Side-chain replacements in a minibinder against an Alicyclobacillus NUDIX hydrolase

The target was a NUDIX hydrolase from Alicyclobacillus.

Target sequence: MRRHLWTILSERIAFQNPWIRVVEYDVLRPDGQPGLYGVIDAGHNAGVVAVDEQDRVALLREFVFPVDRFLWQIPSGQFRDEGPEAAAARELREETGIVARSWTSLGTAHLSAGISTQETHLFLARDLCVGEADREPTETMTVSWLPLEDAVHMCLRGEITDAVSVMGLLKAFLWIGRHGLERG

Starting binder sequence: MIEVTTRVAGLKWRYEIEDVADVLIFMDLIDAKIEKYYQSGDKSEENLKRLFAEAEAEYERLAAEERRRR

Here is the predicted structure of the unmutated complex.
Amino acid sequence: MRRHLWTILSERIAFQNPWIRVVEYDVLRPDGQPGLYGVIDAGHNAGVVAVDEQDRVALLREFVFPVDRFLWQIPSGQFRDEGPEAAAARELREETGIVARSWTSLGTAHLSAGISTQETHLFLARDLCVGEADREPTETMTVSWLPLEDAVHMCLRGEITDAVSVMGLLKAFLWIGRHGLERG
Amino acid sequence: MIEVTTRVAGLKWRYEIEDVADVLIFMDLIDAKIEKYYQSGDKSEENLKRLFAEAEAEYERLAAEERRRR
Repeated sequence: MRRHLWTILSERIAFQNPWIRVVEYDVLRPDGQPGLYGVIDAGHNAGVVAVDEQDRVALLREFVFPVDRFLWQIPSGQFRDEGPEAAAARELREETGIVARSWTSLGTAHLSAGISTQETHLFLARDLCVGEADREPTETMTVSWLPLEDAVHMCLRGEITDAVSVMGLLKAFLWIGRHGLERG
Repeated sequence: MIEVTTRVAGLKWRYEIEDVADVLIFMDLIDAKIEKYYQSGDKSEENLKRLFAEAEAEYERLAAEERRRR
């Protein structure tokens, strides 16, 4: 099987709902010892750092159920059956009403590779047009336009703790800095 | 100036806040009122507007106190 150094003996769905599926594997570990490994399939995530011509970024403030707290987040969400850039554009439009004409990939990352197959696909979006949000009526959310450098400092001070957001903001800041110097 | 737009239960508020430090203070006040709204037995627009007005007034008092201490 395609788990290389491990041998899958059997598998079962331990839990499933519309958003996540937990598969439990009986395995032989690389040393030949029997083991049990639970893996979470939560599809993938797409996140977008939307930066305007004044280098301000759109940040959300939203209550996050699993951690029971309001968090600062970039526009992001789950996807399964669409392209990652299309998913990022959809999330940006739905949450903020923003449509962007310039898209740059900031790469991918595994969010917690020891327990989940989920990857995040990160994008820098520029050349923004602002309209009305295309969203569910009951959604509670704040959108703030902060200088990107200030958002980066919030990451460094631990005021932004959402991993997708921290990775996106830091990557966008470094990308813009490198490409601005190279072009300028 | 930092543009802040909050949406709750179909209502929308827009603010301009001087800097990030003030945004953090302001959002703590707003977050607390959003929690009270959803935990209350009164889900009316009137209650939500009242809670937001309280947060706005409290923010203005904190800003005024900060100016006096200088």

All structures and binding effects described here were computed, and would need to be confirmed by experiment.

Step 1. Ile2Phe and Glu3Met were made together in the binder's first strand. Ile2 had rested against target Leu146 and Pro147, while Glu3 had formed a salt bridge with target Arg56 and met target Trp145 through packing and a backbone hydrogen bond. With both replacements introduced, predicted affinity fell sharply, and the starting design remained the current lead. The variant could not be placed reliably on the target. Crowding by the phenyl ring or loss of the charge may have contributed, but the two were not separated.

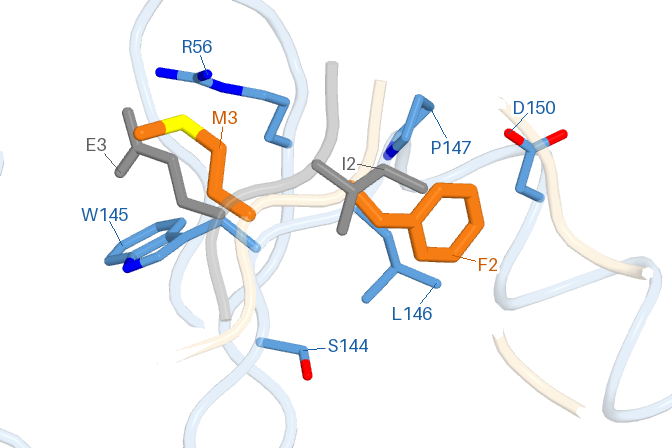
Ile2Phe and Glu3Met, with old side chains in gray, new ones in orange, and target residues including Arg56, Trp145, Leu146 and Pro147 in blue. Dashes in these pictures mark polar contacts in a single prediction; some don't hold up in repeat predictions, and the text doesn't count them.

Step 2. Arg7His in the first strand was combined with Asp28Glu in the first helix. Arg7 had hydrogen-bonded to the backbone of target Glu95 and paired its own backbone with target Met141; Asp28 had only grazed target Arg61. The variant was predicted to bind better and became the current lead. His7 kept the pairing and both packed against and hydrogen-bonded to target Arg135, whereas Glu28 made no lasting contact. Binder Val8 and Tyr38 stopped packing against target Thr140. Neither replacement could be credited alone.

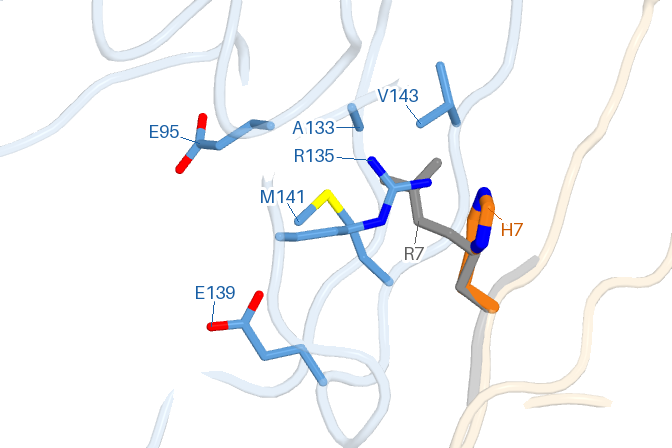
Arg7His, with target Glu95, Arg135 and Met141 among the surrounding residues.

Step 3. Val20His changed a first-helix residue that lay against Asp150 and Met154 in a target helix. Predicted binding moved steeply downward, and Val20 was kept. His20 touched the same two residues, so the contacts alone did not explain the loss. The larger, polar ring probably suited the surface beside the methionine less well than a compact hydrocarbon did.

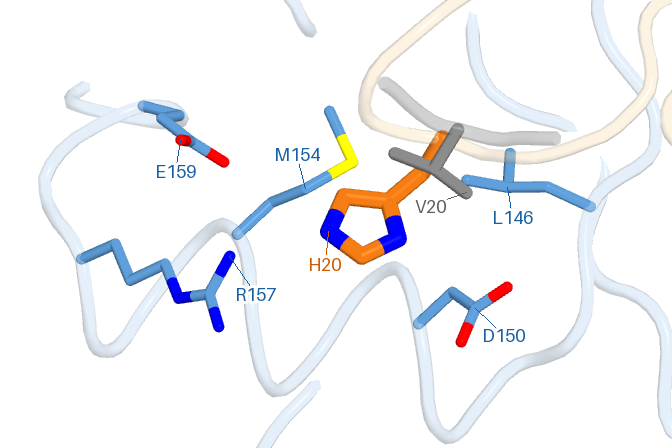
Val20His near target Leu146, Asp150 and Met154.

Step 4. Thr6Leu replaced a first-strand residue that packed against target Thr142 and hydrogen-bonded to it. The computed effect on affinity was detrimental, and the replacement was dropped. Leu6 preserved the packing but had no hydroxyl for the hydrogen bond, suggesting that this polar link was worth more than added nonpolar surface.

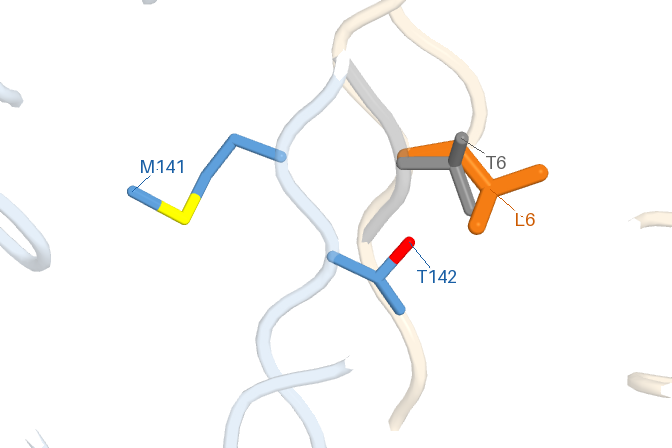
Thr6Leu beside target Met141 and Thr142.

Step 5. Thr5Ile altered the adjacent strand residue, whose backbone paired with target Val143. Modelled engagement of the target persisted essentially unchanged, and the current lead stood. Ile5 kept the pairing, and binder Glu3 gained a backbone hydrogen bond to target Ser144. Because position 5 bound through its main chain, another beta-branched, strand-favoring residue could plausibly serve equally well.

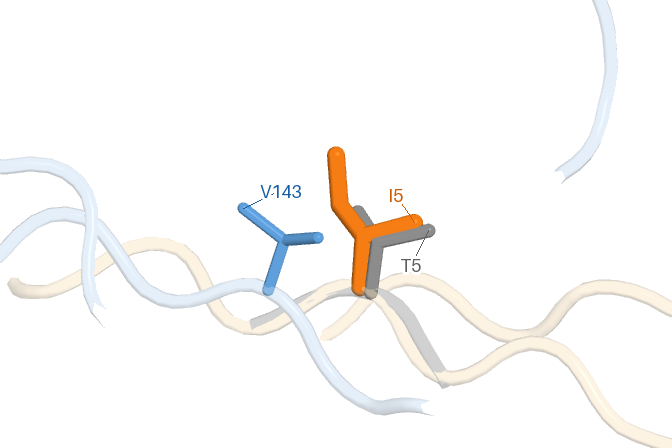
Thr5Ile beside target Val143.

Step 6. Glu3Ser shortened a strand residue that, in the current lead, packed against target Trp145 and paired with its backbone, but no longer bridged to target Arg56. The model suggested that affinity stayed about where it was, and Glu3 was retained. Ser3 lost the packing, kept the pairing and added a backbone hydrogen bond to target Ser144. The glutamate side chain thus appeared dispensable here, which cast some suspicion on Phe2 in step 1 without clearing Met3.

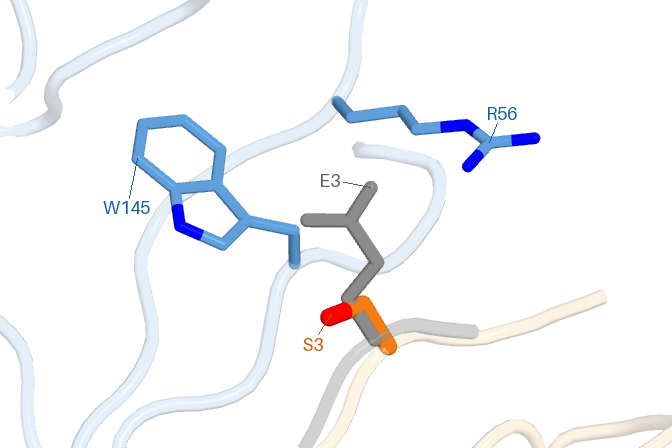
Glu3Ser with target Arg56 and Trp145.

Step 7. Met27Leu and Ile34Val were introduced together in the first helix. Met27 had nestled against target Arg61, Trp72 and Thr142, and Ile34 against target Phe70 and Thr140. With this pair in place, predicted affinity dropped greatly, and neither was kept. No dependable bound arrangement emerged. Leucine branches where methionine is slender, and valine is shorter than isoleucine, so either could have spoiled the fit of the helix against the target's strands.

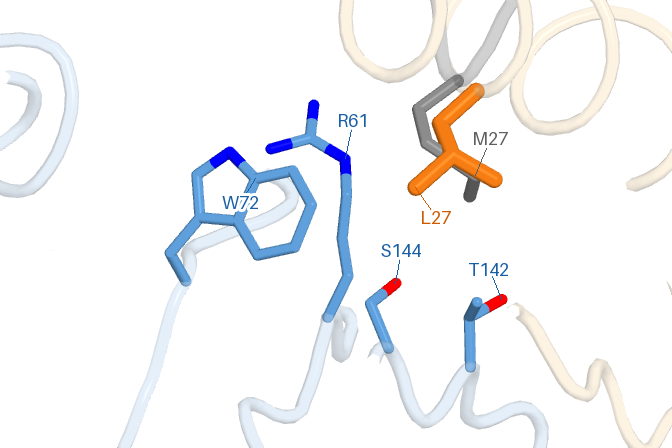
Met27Leu among target Arg61, Trp72, Thr142 and Ser144.

Step 8. Gly10Pro changed a binder loop residue that shared a backbone hydrogen bond with Pro137 in a target loop. This variant was expected to bind far worse and was set aside. Its position on the target was uncertain. Proline lacks an amide hydrogen and restricts the backbone, so it probably removed that bond or distorted the turn.

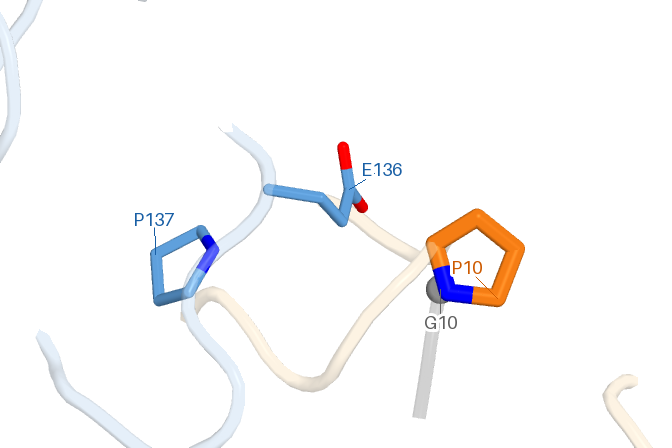
Gly10Pro near target Glu136 and Pro137.

Step 9. Met27Gln was made at the helix position contacting target Arg61, Trp72 and Thr142. The direction of predicted binding was upward, and the variant became the current lead. Gln27 packed against the same residues, leaving the gain unexplained by contacts. Glutamine has a reach similar to methionine's, and its amide tip may better suit a partly polar site.

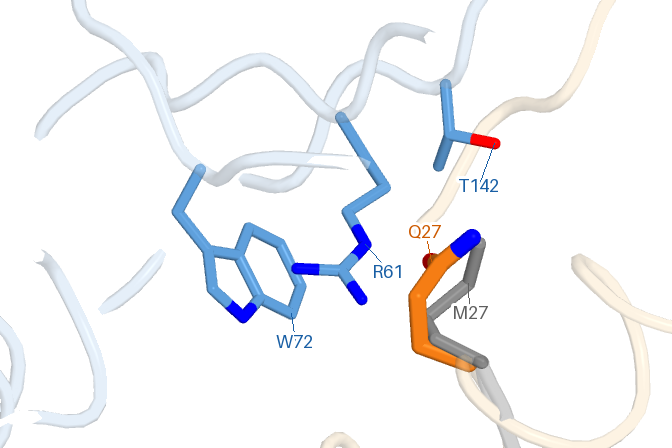
Met27Gln among target Arg61, Trp72 and Thr142.

Step 10. Gly41Pro altered a binder loop residue with no persistent target contact. Essentially no effect on affinity was predicted, and Gly41 stayed. Pro41 likewise made no stable contact. The contrast with step 8 suggested that the cost of proline depended on whether the loop's backbone took part in binding.

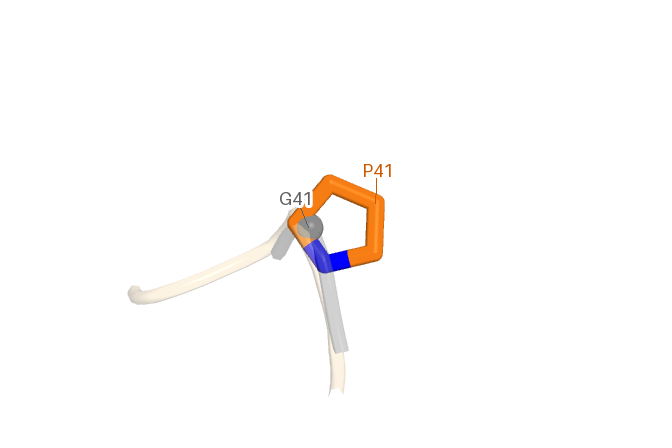
Gly41Pro, with no target residue near enough to be shown.

Step 11. Leu24Glu placed a charge at a first-helix position that leaned on target Trp72. Modelled engagement waned, and Leu24 was retained. Glu24 nevertheless packed against target Arg61 and Trp72, forming a salt bridge with the former and a hydrogen bond with the latter. Binder Gln27 traded its packing against target Arg61 for a hydrogen bond to that residue's backbone. Binder Ile2 exchanged target Pro147 for Ser144, and binder Val20 exchanged target Asp150 for Trp72. The new polar bonds may not have repaid these rearrangements and the cost of stripping water from a carboxylate.

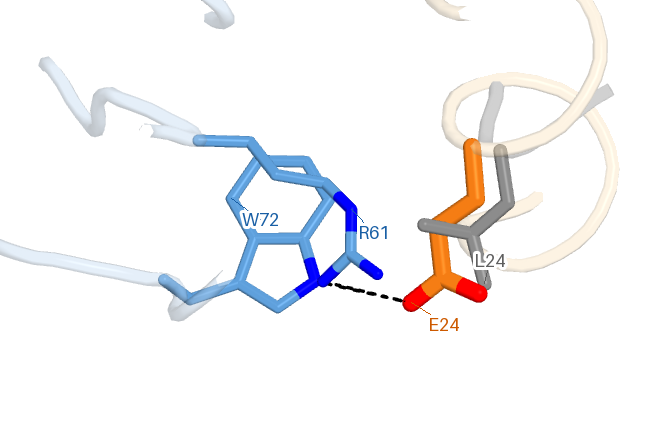
Leu24Glu with target Arg61 and Trp72, the old binder overlaid on the new pose.

Step 12. His7Arg restored the original strand residue where histidine, in the current lead, made only a backbone pairing with target Met141. The model left affinity roughly where it had been, and His7 was kept. Arg7 maintained the pairing, formed a salt bridge with target Glu136 and touched target Pro137, while binder Val8 regained target Thr140. These extra contacts brought no evident benefit. The result hinted that Asp28Glu had mattered in step 2, although it was never tested alone.

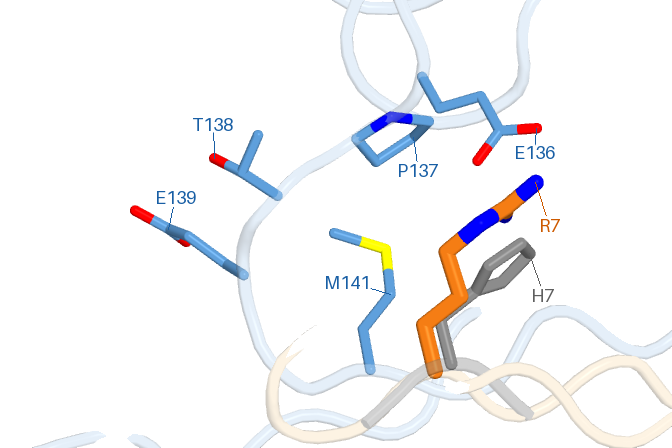
His7Arg near target Glu136, Pro137 and Met141.

Step 13. Asp22Leu removed a charge from a first-helix position that had no regular contact with the target. With leucine introduced, predicted affinity rose, and the variant became the current lead. Leu22 did not engage the target either, although binder His7 gained packing against target Pro137. The benefit was presumably indirect, perhaps arising from leucine's greater helix propensity or better packing within the binder.

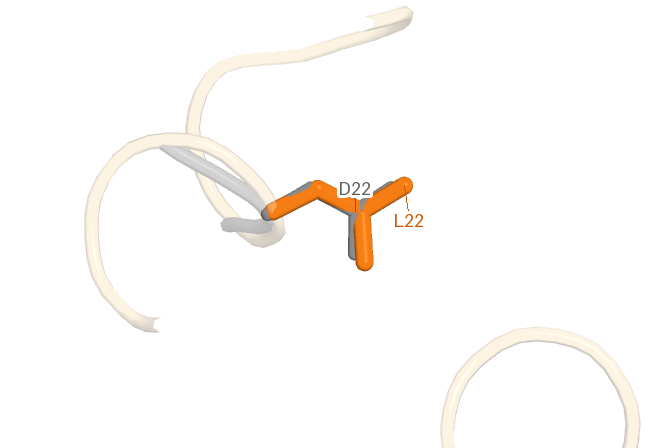
Asp22Leu, with no target residue close enough to appear.

Step 14. His7Arg was tried in the Leu22 background, where histidine lay against target Glu136 and Pro137 and paired with target Met141. The variant was predicted to bind about equally well, so the current lead was unchanged. Arg7 held only the backbone pairing, and binder Val23 lost contact with target Leu146. Side-chain contacts with this target loop again seemed to count for little in the choice between histidine and arginine.

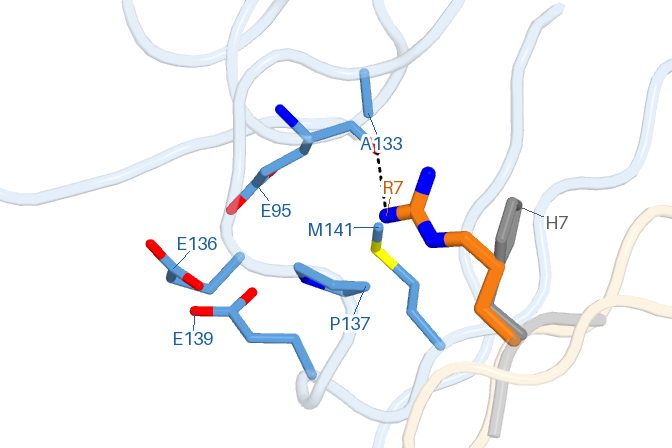
His7Arg with nearby target residues including Glu95, Glu136, Pro137 and Met141.

Step 15. His7Phe was combined with Asp31His in the first helix. His7 had contacted target Glu136, Pro137 and Met141, while Asp31 had formed a salt bridge with target Arg61 and rested against target Phe70. Predicted binding turned sharply downward, and both replacements were discarded. The binder shifted, with Phe7 keeping the Met141 pairing and packing against target Arg135, and His31 making no sustained contact. Binder Ile2, Val20 and Val23 lost target Pro147, Asp150 and Leu146, respectively. Loss of the salt bridge was a plausible cause, but a contribution from Phe7 could not be excluded.

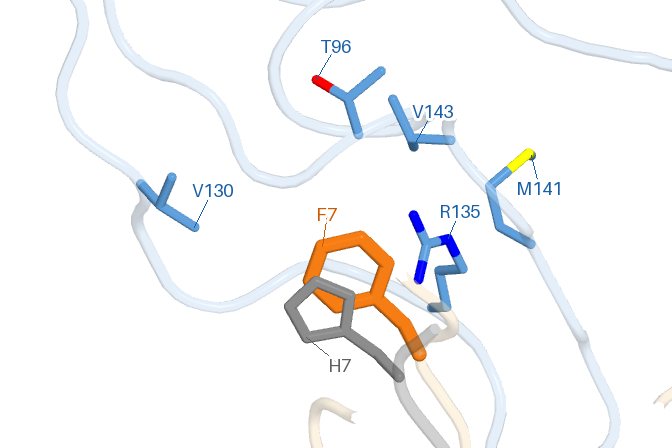
His7Phe near target Arg135, Met141 and Val143, the old binder overlaid on the new pose.

The best design overall was that of step 13, carrying Arg7His, Asp22Leu, Met27Gln and Asp28Glu. It was predicted to bind far better than the starting design, and its interface was modelled with confidence.

Final binder sequence: MIEVTTHVAGLKWRYEIEDVALVLIFQELIDAKIEKYYQSGDKSEENLKRLFAEAEAEYERLAAEERRRR

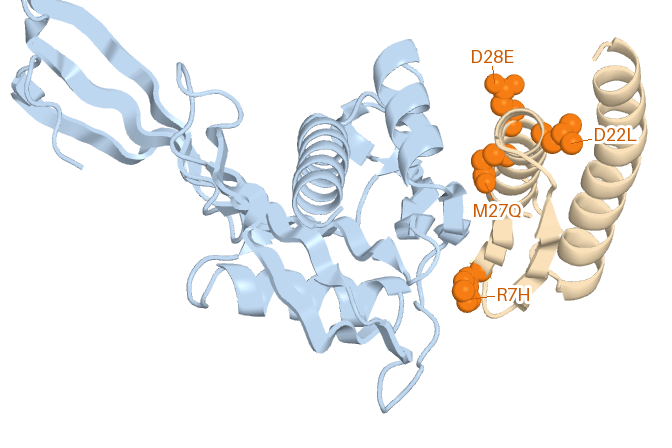
The final complex, with the target in pale blue, the binder in pale orange and side chains that differ from the start as orange spheres.

Taken together, the predictions favored a binder strand whose backbone at positions 3, 5 and 7 paired with target Trp145, Val143 and Met141. Those positions accepted glutamate or serine, threonine or isoleucine, and histidine or arginine, respectively. Threonine was preferred at position 6, apparently for its hydrogen bond to target Thr142, and glycine at position 10. On either side, binder Ile2 covered target Leu146 and Pro147, and binder Lys12 formed a salt bridge with target Glu136.

Along the binder's helix, the predictions favored compact, nonpolar Val20 against target Asp150 and Met154, hydrophobic Leu24 against target Trp72, and neutral, polar Gln27 among target Arg61, Trp72 and Thr142. Away from direct contact, leucine was preferred to aspartate at position 22. The best design also kept acidic Asp31 against target Arg61, and Ile34 against target Phe70 and Thr140. The predictions argued against leucine at binder position 6, proline at 10, histidine at 20 and glutamate at 24. They also disfavored Ile2Phe with Glu3Met, Met27Leu with Ile34Val, and His7Phe with Asp31His, each assessed only as a pair.